Scientist: The target is the Rieske domain-containing protein from Pseudomonadota, and the binder is a small helical protein.
Target sequence: MTLVKVCKVVELPPGEMLGIESPDLPPVVVYNVDGEFFATSNVCSHAVAMLSDGYLEGDQIECPMHGGMFSVRTGEPTHFPCVEAIATFPVEVKDGEVFIDAP
Starting binder sequence: REELLAFFDREIAGLPLSDEERRDLRSAVYRRYRRAEELGDSDAEIARELAELFINFIEQLYELARDEGYPDAEADAAAIIAAFREHLAALLR

Computed backbone of the complex, before any changes:
């Protein structure tokens, strides 16, 4: 298990998200929900769409293609047509920097 | 416009979906409409965006049904989408 720096806290204000492109990671997106940071797979489970292109509504992420949603906290689907969970990744914030625990 | 939302409400109500599935589709349509309105999109742009959302939602939902072994899922989705496209074209003319 290896922590990978993905951004600085100041680069990701509350209510925003950031898709991460790194050779050390699968496609992931990081979210700031009212000062808490979460990370999930950036790939919608049933469609080839990137969640970072979608819409963050509170602690739910809406797929830009079909409008289904997942919890950013748990990766569980919350709205059809999302029915399968997406991967989540532990996030650590340290010294103003955001890290995720690479698989 | 109110007419566009009423159109989608009617289309969604007529779909052979569970109450939960219809609720989620209606919610998605209203969220997307509100965002497009806040961005100042024209009525035509909003209609196009909502139509794409509706079609993508139906396609994804019926792919799930096909994967579960419902042999007519793809044909049923195509029929729904074809009817929807005709209804939308009539509305916009």
């Amino acid at each position: 298990m290896t922590l990978v720096k993905v951004c600085k806290v100041v680069e990701l204000p509350p209510g925003e998200m950031l898709g991460i492109e790194s050779p050390d990671l699968p496609p992931v997106v990081v979210y700031n929900v009212d000062g808490e940071f979460f990370a999930t797979s950036n790939v919608c489970s049933h469609a080839v769409a990137m969640l970072s292109d979608g819409y963050l509504e509170g602690d739910q992420i809406e797929c830009p293609m079909h409008g289904g949603m997942f919890s950013v906290r748990t990766g569980e689907p919350t709205h059809f047509p999302c029915v399968e969970a997406i991967a989540t990744f532990p996030v650590e914030v340290k010294d103003g920097e955001v890290f995720i625990d690479a698989p | 416009r109110e007419e566009l939302l009423a159109f989608f409400d009617r289309e969604i109500a007529g779909l052979p979906l569970s109450d939960e599935e219809r609720r989620d589709l209606r919610s998605a349509v209203y969220r997307r409409y509100r965002r497009a309105e806040e961005l100042g999109d024209s009525d035509a742009e909003i209609a196009r965006e909502l139509a794409e959302l509706f079609i993508n939602f139906i396609e994804q939902l019926y792919e799930l049904a096909r994967d579960e072994g419902y042999p007519d899922a793809e044909a049923d989705a195509a029929a729904i989408i074809a009817a929807f496209r005709e209804h939308l074209a009539a509305l916009l003319r």
The structures and the changes in binding discussed here are all computed by a model, and none has been measured. The first step makes two mutations, E21R on helix 2 and E63Y on helix 3. What do the old residues touch, and what happens?

Colleague: Glu21 lies against the target's Phe80, and Glu63 only just reaches its His46. With both mutations, the binder is less likely to bind, by the model, so the parent sequence stays as it is. Arg21 still rests on Phe80, but Tyr63 holds no steady contact. Nearby, Leu64 gains Phe80, Ala28 loses Gly67, and Asp24 loses both His79 and its hydrogen bond to the backbone of Phe80. Losing that bond may be part of the cost, though the two mutations can't be separated.

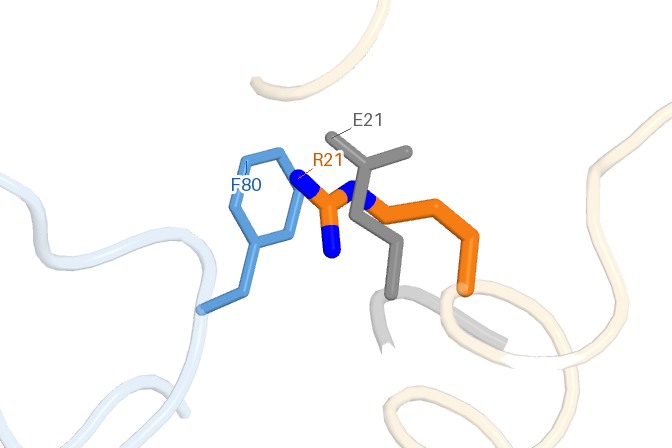
Close-up of E21R, with the old side chain in gray, the new one in orange and the target's Phe80 in blue. Dashes in these pictures mark polar contacts in a single prediction; the discussion ignores those that don't recur across predictions.

Scientist: Next come D24S on helix 2, Q60H on helix 3, and I81T and L88I on helix 4.

Colleague: Asp24 touches the target's His79 and Phe80 and hydrogen-bonds to the backbone of Phe80. Gln60 lies against Met65, His66 and Pro81, while Ile81 and Leu88 touch nothing on the target. Predicted binding is greatly reduced, and the parent sequence stands. The model can't place this variant reliably, so its new contacts can't be read. Serine is smaller than aspartate and uncharged, so it may not replace Asp24's role, but three other mutations came with it.

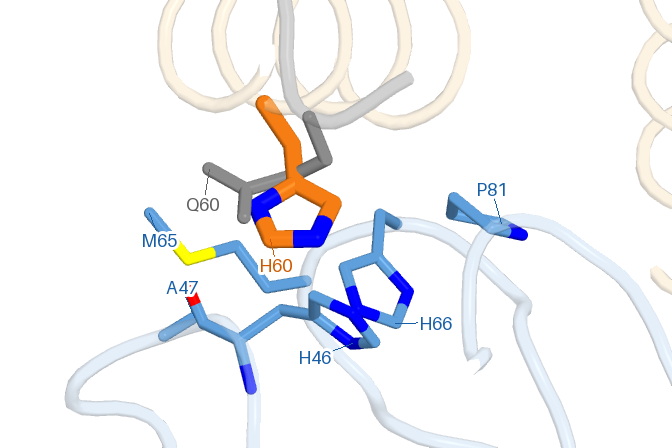
Close-up of Q60H with the target's His46, Ala47, Met65, His66 and Pro81.

Scientist: The third step combines E20R on helix 2, L64V and A65K on helix 3, and E86R on helix 4.

Colleague: Glu20 sits on the target's Phe80 and Leu64 on its Pro81 and Val83. Ala65 and Glu86 have no steady contact. This variant is predicted to bind more tightly, and it becomes the parent sequence. Arg20 keeps Phe80, Val64 keeps Val83 but gives up Pro81, and Lys65 and Arg86 still touch nothing. No contact is gained, so the contacts don't explain the improvement.

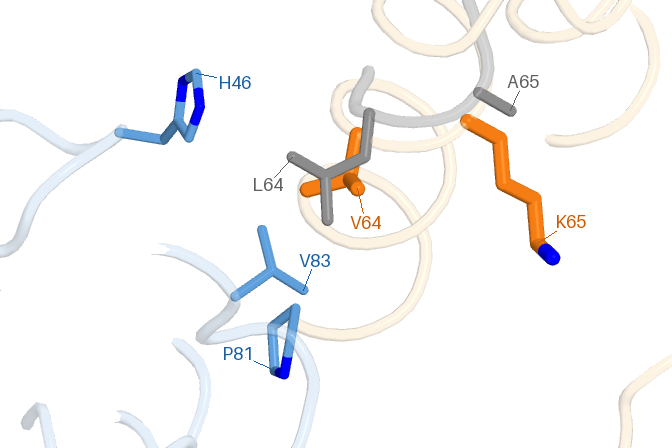
Close-up of L64V and A65K with the target's His46, Pro81 and Val83.

Scientist: Now R20E, which restores the original residue on helix 2, along with S42T in a loop.

Colleague: Arg20 rests on the target's Phe80, and Ser42 is away from the target. Predicted binding is essentially unchanged, so the parent sequence keeps Arg20 and Ser42. Glu20 now only grazes Phe80, and Thr42 makes no contact. Position 20 probably contributes little, since swapping its charge hardly registers here.

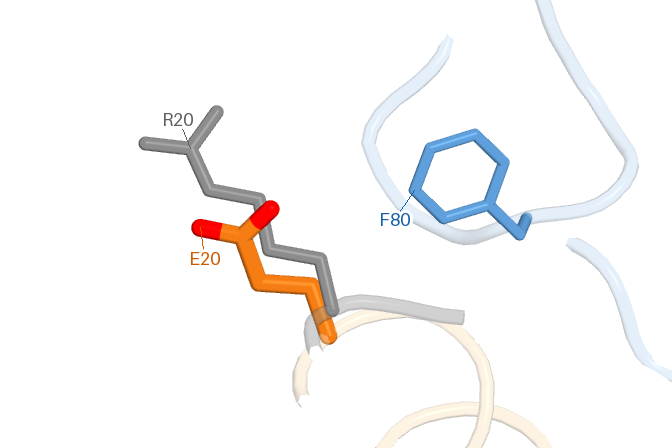
Close-up of R20E with the target's Phe80.

Scientist: The next four are D24G and R35K on helix 2, with L53R and F57Y on helix 3.

Colleague: Asp24 has the contacts already described. Arg35 lies against the target's Tyr55 and forms salt bridges with Glu57 and Glu62. Leu53 sits on His66, and Phe57 on Phe80 and Pro81. The variant scores far below the parent sequence, which is kept, and the model gives no dependable placement for it. Glycine has no side chain to replace Asp24's hydrogen bond, which may matter, but four contact positions changed at once.

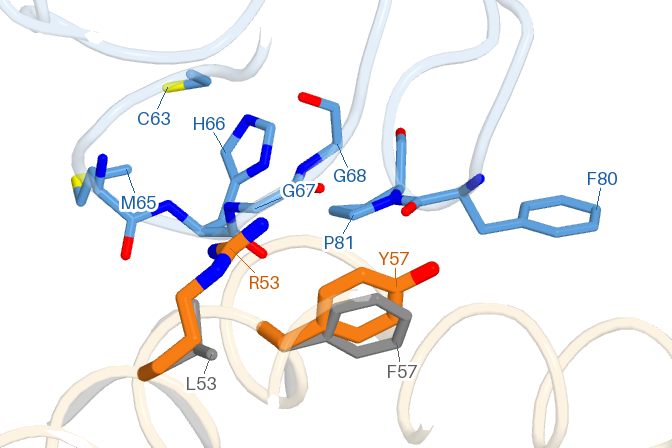
Close-up of F57Y and L53R, the variant laid onto the earlier design's pose, with the target's Cys63, Met65, His66, Gly67, Gly68, Phe80 and Pro81.

Scientist: What about D24Y on helix 2 with L53N, E63T and V64F on helix 3?

Colleague: Asp24 holds His79 and Phe80, Leu53 sits on His66, Glu63 just reaches His46, and Val64 lies against Val83, all on the target. By the model, this version is far less likely to bind, and the parent sequence is unchanged. Its pose is too uncertain to read. One plausible factor is that asparagine is polar where Leu53 is greasy, but no single mutation can be blamed.

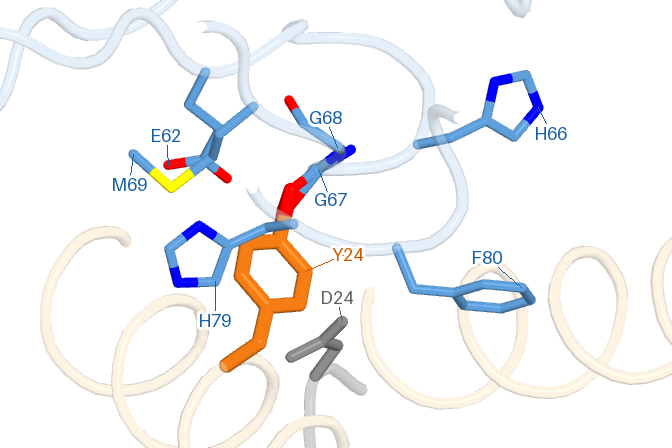
Close-up of D24Y with the target's Glu62, His66, Gly67, Gly68, Met69, His79 and Phe80.

Scientist: The seventh step leaves the contact surface alone: E37V at helix 2 and D43G at helix 3.

Colleague: Neither Glu37 nor Asp43 has a steady contact with the target. Predicted binding is improved, and both mutations carry forward into the parent sequence. Val37 and Gly43 don't touch the target either, so the contacts offer no explanation. Two negative charges are gone, but whether that matters is unclear.

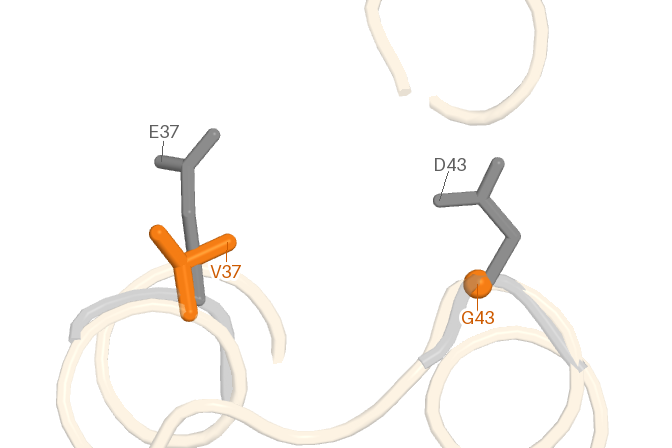
Close-up of E37V and D43G, with no target residue near enough to be drawn.

Scientist: R20E comes back, this time with Y33H, also on helix 2.

Colleague: Arg20 lies on the target's Phe80, and Tyr33 touches nothing there. This pair scores above the parent sequence and replaces it. Glu20 keeps Phe80, and His33 makes no target contact. R20E made no difference alongside S42T, but that was in an earlier parent, so the gain can't be assigned to either mutation. The contacts don't account for it.

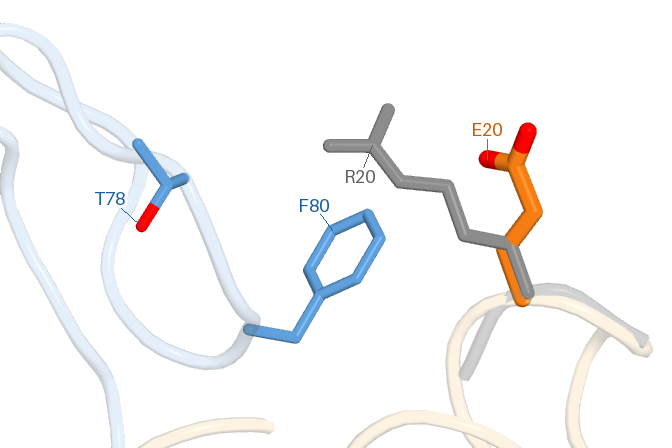
Close-up of R20E with the target's Thr78 and Phe80.

Scientist: Then R31Y and R32M on helix 2, with F57W and V64Y on helix 3.

Colleague: Arg31 forms a salt bridge with the target's Glu62, hydrogen-bonds to the backbone of Gly67 and lies on Met69. Arg32 also pairs with Glu62, rests on Tyr55 and hydrogen-bonds to the backbones of Cys63 and Pro64. Phe57 covers Phe80 and Pro81, and Val64 touches Val83. Predicted binding is reduced sharply, so the parent sequence remains. No reliable pose comes out. Removing two positive charges beside Glu62 probably hurts, though the helix 3 mutations may add to it.

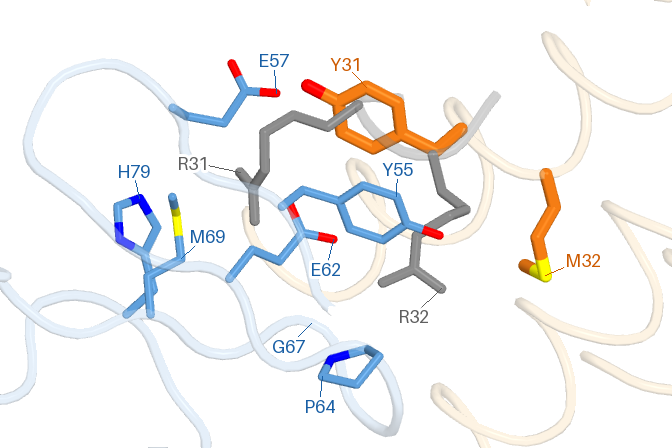
Close-up of R31Y and R32M, the variant laid onto the earlier design's pose, with the target's Tyr55, Glu57, Glu62, Pro64, Gly67, Met69 and His79.

Scientist: A smaller set follows, R35W on helix 2 and F57M on helix 3.

Colleague: Arg35 bridges to the target's Glu57 and Glu62 and lies on Tyr55, while Phe57 sits on Phe80 and Pro81. The pair is predicted to bind much more weakly, and the parent sequence holds. The new contacts can't be trusted. Tryptophan has no positive charge to offer the two glutamates, a likely cost, but F57M could be responsible too.

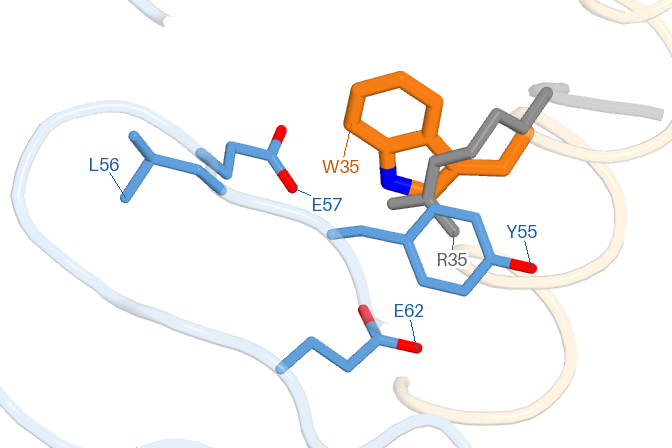
Close-up of R35W with the target's Tyr55, Leu56, Glu57 and Glu62.

Scientist: Next, S27G on helix 2, Q60A on helix 3, and A75E and L92R on helix 4.

Colleague: In the current parent, Gln60 hydrogen-bonds to the target's His46 and lies on His66 and Pro81. The other three positions touch nothing. Predicted binding stays about the same, and the parent sequence is retained. Ala60 keeps His66 and Pro81 but loses the hydrogen bond, and Arg31 lets go of Met69. The bond to His46 is perhaps worth little, unless another mutation makes up for it.

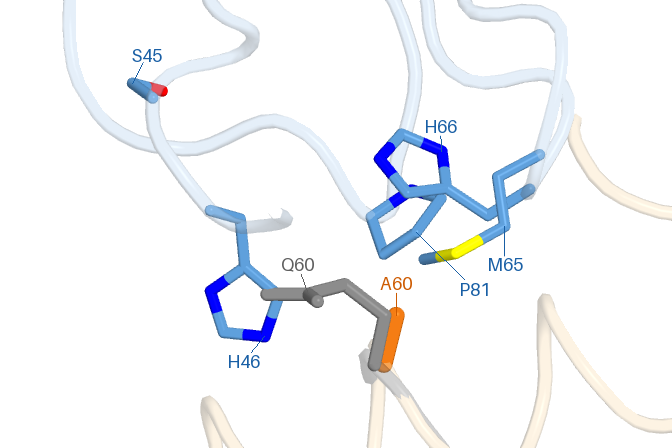
Close-up of Q60A with the target's Ser45, His46, Met65, His66 and Pro81.

Scientist: And R31N on helix 2 with N56A on helix 3?

Colleague: Arg31 has its salt bridge to the target's Glu62, its hydrogen bond to the backbone of Gly67 and its contact with Met69. Asn56 hydrogen-bonds to the backbone of Met65 and rests on Met65 and His66. By the model, the variant is far less likely to bind, so neither mutation is kept. Its placement is unreliable. Asparagine lacks arginine's charge, and alanine can't make a side-chain hydrogen bond, so either loss could contribute.

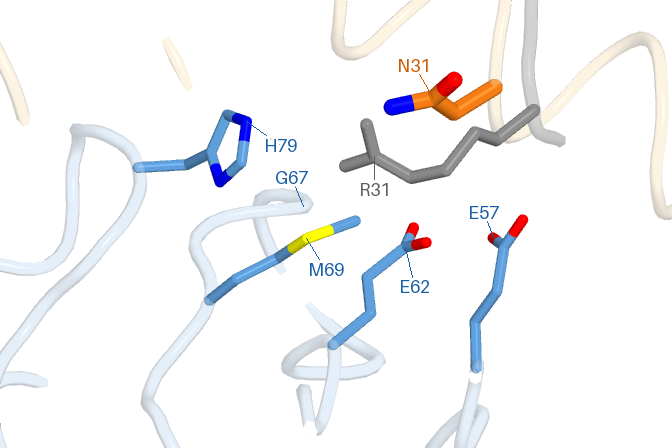
Close-up of R31N with the target's Glu57, Glu62, Gly67, Met69 and His79.

Scientist: Two more on helix 2: A28H and R32M.

Colleague: Ala28 sits against the target's Gly67. Arg32 pairs with Glu62, touches Tyr55 and hydrogen-bonds to the backbones of Cys63 and Pro64. The score falls far below that of the parent sequence, which stays, and the model doesn't settle on a pose. Histidine is much larger than alanine, and methionine can't pair with Glu62. Either change could be to blame.

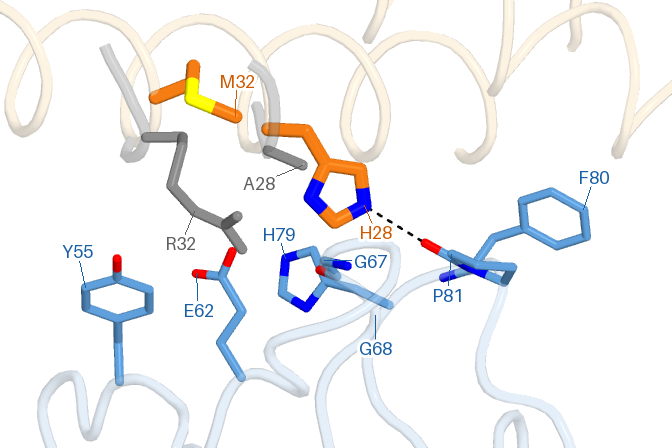
Close-up of A28H and R32M with the target's Tyr55, Glu62, Gly67, Gly68, His79, Phe80 and Pro81.

Scientist: Now E21I on helix 2 and Q60N on helix 3.

Colleague: Glu21 lies on the target's Phe80. Gln60 hydrogen-bonds to His46 and touches His66 and Pro81. There is little change in predicted binding, and the parent sequence is kept. Ile21 still covers Phe80, and Asn60 keeps His66 and Pro81 without the bond to His46. Leu61 loses Phe80. As with Q60A, losing the His46 bond seems to cost little.

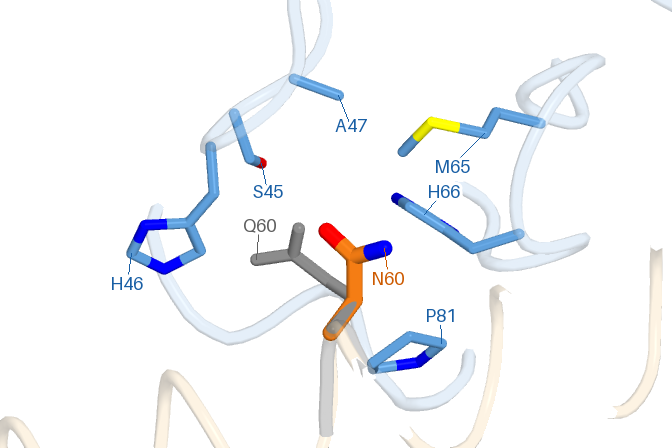
Close-up of Q60N with the target's Ser45, His46, Ala47, Met65, His66 and Pro81.

Scientist: E21R returns on helix 2, with L53E, F57H and V64F on helix 3.

Colleague: Glu21 touches the target's Phe80, Leu53 its His66, Phe57 both Phe80 and Pro81, and Val64 its Val83. Predicted binding is strongly reduced, and the parent sequence doesn't change. No contacts can be read with confidence. L53E puts a charge where a greasy side chain sat, which may hurt, but the four effects are tangled.

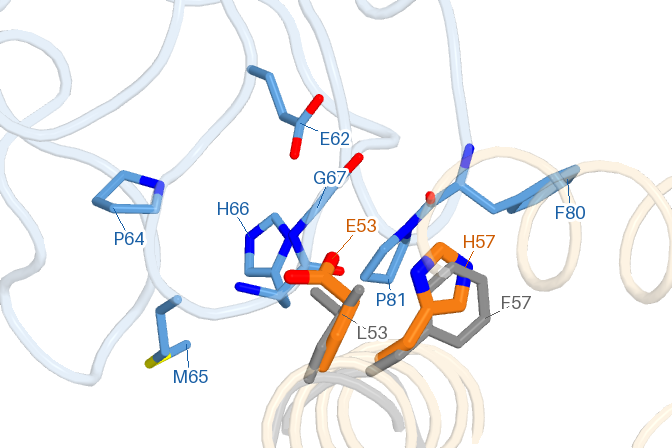
Close-up of F57H and L53E, the variant laid onto the earlier design's pose, with the target's Glu62, Pro64, Met65, His66, Gly67, Phe80 and Pro81.

Scientist: The next set is D24S on helix 2 with E52L, Q60F and E63R on helix 3.

Colleague: Asp24 touches His79 and Phe80 and hydrogen-bonds to the backbone of Phe80. Gln60 bonds to His46 and lies on His66 and Pro81, and Glu63 now rests on His46, all on the target. Glu52 is free. This variant is predicted to bind far more weakly, so the parent sequence stands. Here the new contacts are readable. Phe60 reaches His46, Val48, Met65, His66 and Pro81, while Ser24 keeps only Phe80, and Leu52 and Arg63 touch nothing. The extra contact from Phe60 doesn't rescue the design, and losing Asp24's hydrogen bond is a possible reason.

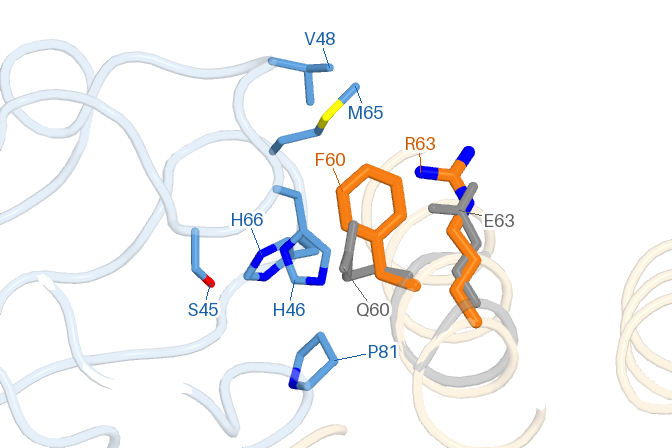
Close-up of Q60F and E63R with the target's Ser45, His46, Val48, Met65, His66 and Pro81.

Scientist: E11F on helix 1 goes with N56D on helix 3.

Colleague: Glu11 has no target contact. Asn56 hydrogen-bonds to the backbone of Met65 and lies on Met65 and His66. The model puts this pair far below the parent sequence, which is kept, and gives no dependable pose. Aspartate is close to asparagine in size but negatively charged, so it may not suit this spot. E11F can't be ruled out as a cause.

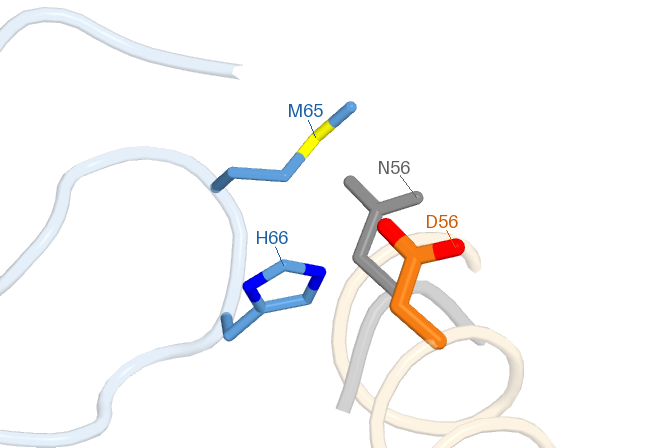
Close-up of N56D with the target's Met65 and His66.

Scientist: Then F57Q and E63L, both on helix 3.

Colleague: Phe57 covers the target's Phe80 and Pro81, and Glu63 touches His46. Predicted binding drops by a large margin, leaving the parent sequence in place. The variant's pose is uncertain. Glutamine is polar and not aromatic, probably a poor stand-in against Phe80 and Pro81, though E63L may share the blame.

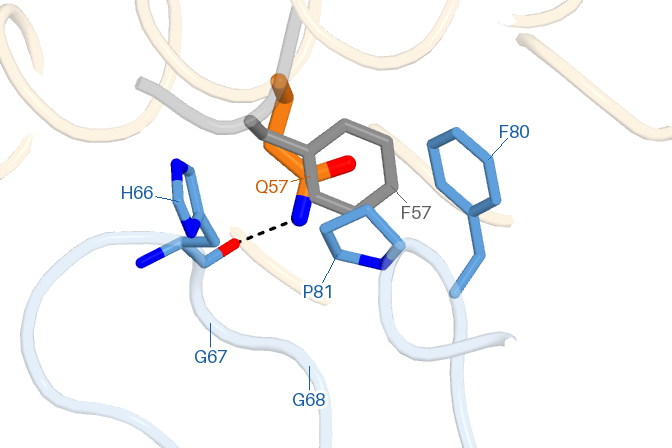
Close-up of F57Q with the target's His66, Gly67, Gly68, Phe80 and Pro81.

Scientist: And R31M, R32K and R35E on helix 2 with F57Y on helix 3?

Colleague: The three arginines all pair with the target's Glu62, and Arg35 also pairs with Glu57. Phe57 lies on Phe80 and Pro81. By the model, binding is far less likely, and the parent sequence is retained. No trustworthy pose emerges. R35E sets a negative charge among the target's glutamates, where repulsion is likely, but the other mutations could matter as well.

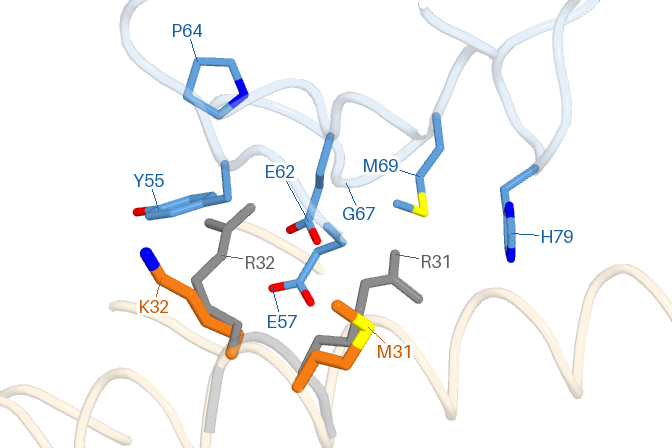
Close-up of R32K and R31M, the variant laid onto the earlier design's pose, with the target's Tyr55, Glu57, Glu62, Pro64, Gly67, Met69 and His79.

Scientist: So which sequence comes out best overall?

Colleague: It is the parent sequence formed by R20E with Y33H, and it scores far above the start. Because position 20 is back to glutamate, the net mutations are Y33H, E37V, D43G, L64V, A65K and E86R.
Final binder sequence: REELLAFFDREIAGLPLSDEERRDLRSAVYRRHRRAVELGDSGAEIARELAELFINFIEQLYEVKRDEGYPDAEADAAAIIAAFRRHLAALLR

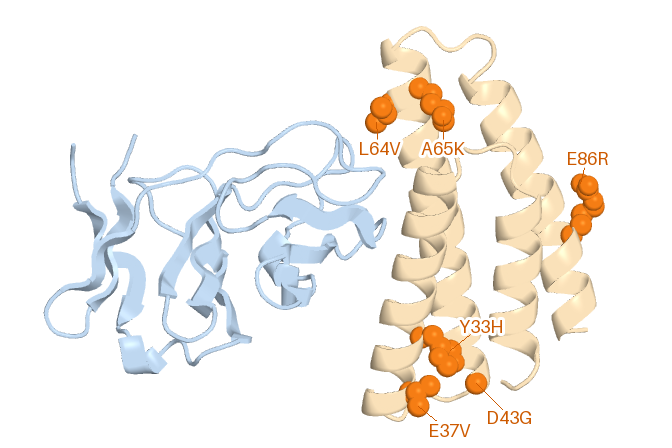
The whole final complex, with the target in pale blue, the binder in pale orange, and the side chains that differ from the start as orange spheres.

Scientist: What does this target want from a binder?

Colleague: The predictions favor positive charge on helix 2 facing the target's Glu57 and Glu62. Arg31, Arg32 and Arg35 fill that role, and every set that replaced any of them fell far, even those where lysine kept the charge. Asp24 should stay, for its hydrogen bond to the backbone of Phe80, and Ala28 should probably stay small beside Gly67.

On helix 3, the predictions favor greasy Leu53 on His66, Phe57 on Phe80 and Pro81, and Asn56 bonded to the backbone of Met65. Tyrosine, tryptophan, histidine, methionine and glutamine all appeared at 57 in sets that fell far. Valine at 64 belongs to an improved set, while phenylalanine and tyrosine there appear only in poor ones. Leu61, on Phe80 and Pro81, was never varied.

Some positions look forgiving. Position 20 accepts glutamate or arginine, and 60 accepts alanine or asparagine. Isoleucine passes at 21, but arginine appears there only in sets that lost ground. Replacing Glu63 never coincided with a gain.

These lessons carry doubt, because every step changed at least two residues. Most of the net mutations touch nothing on the target, and the contacts don't show why they help. What to avoid is clearer: removing helix 2's arginines, putting polar or charged groups at 53, or counting on extra contact alone, as Phe60 shows.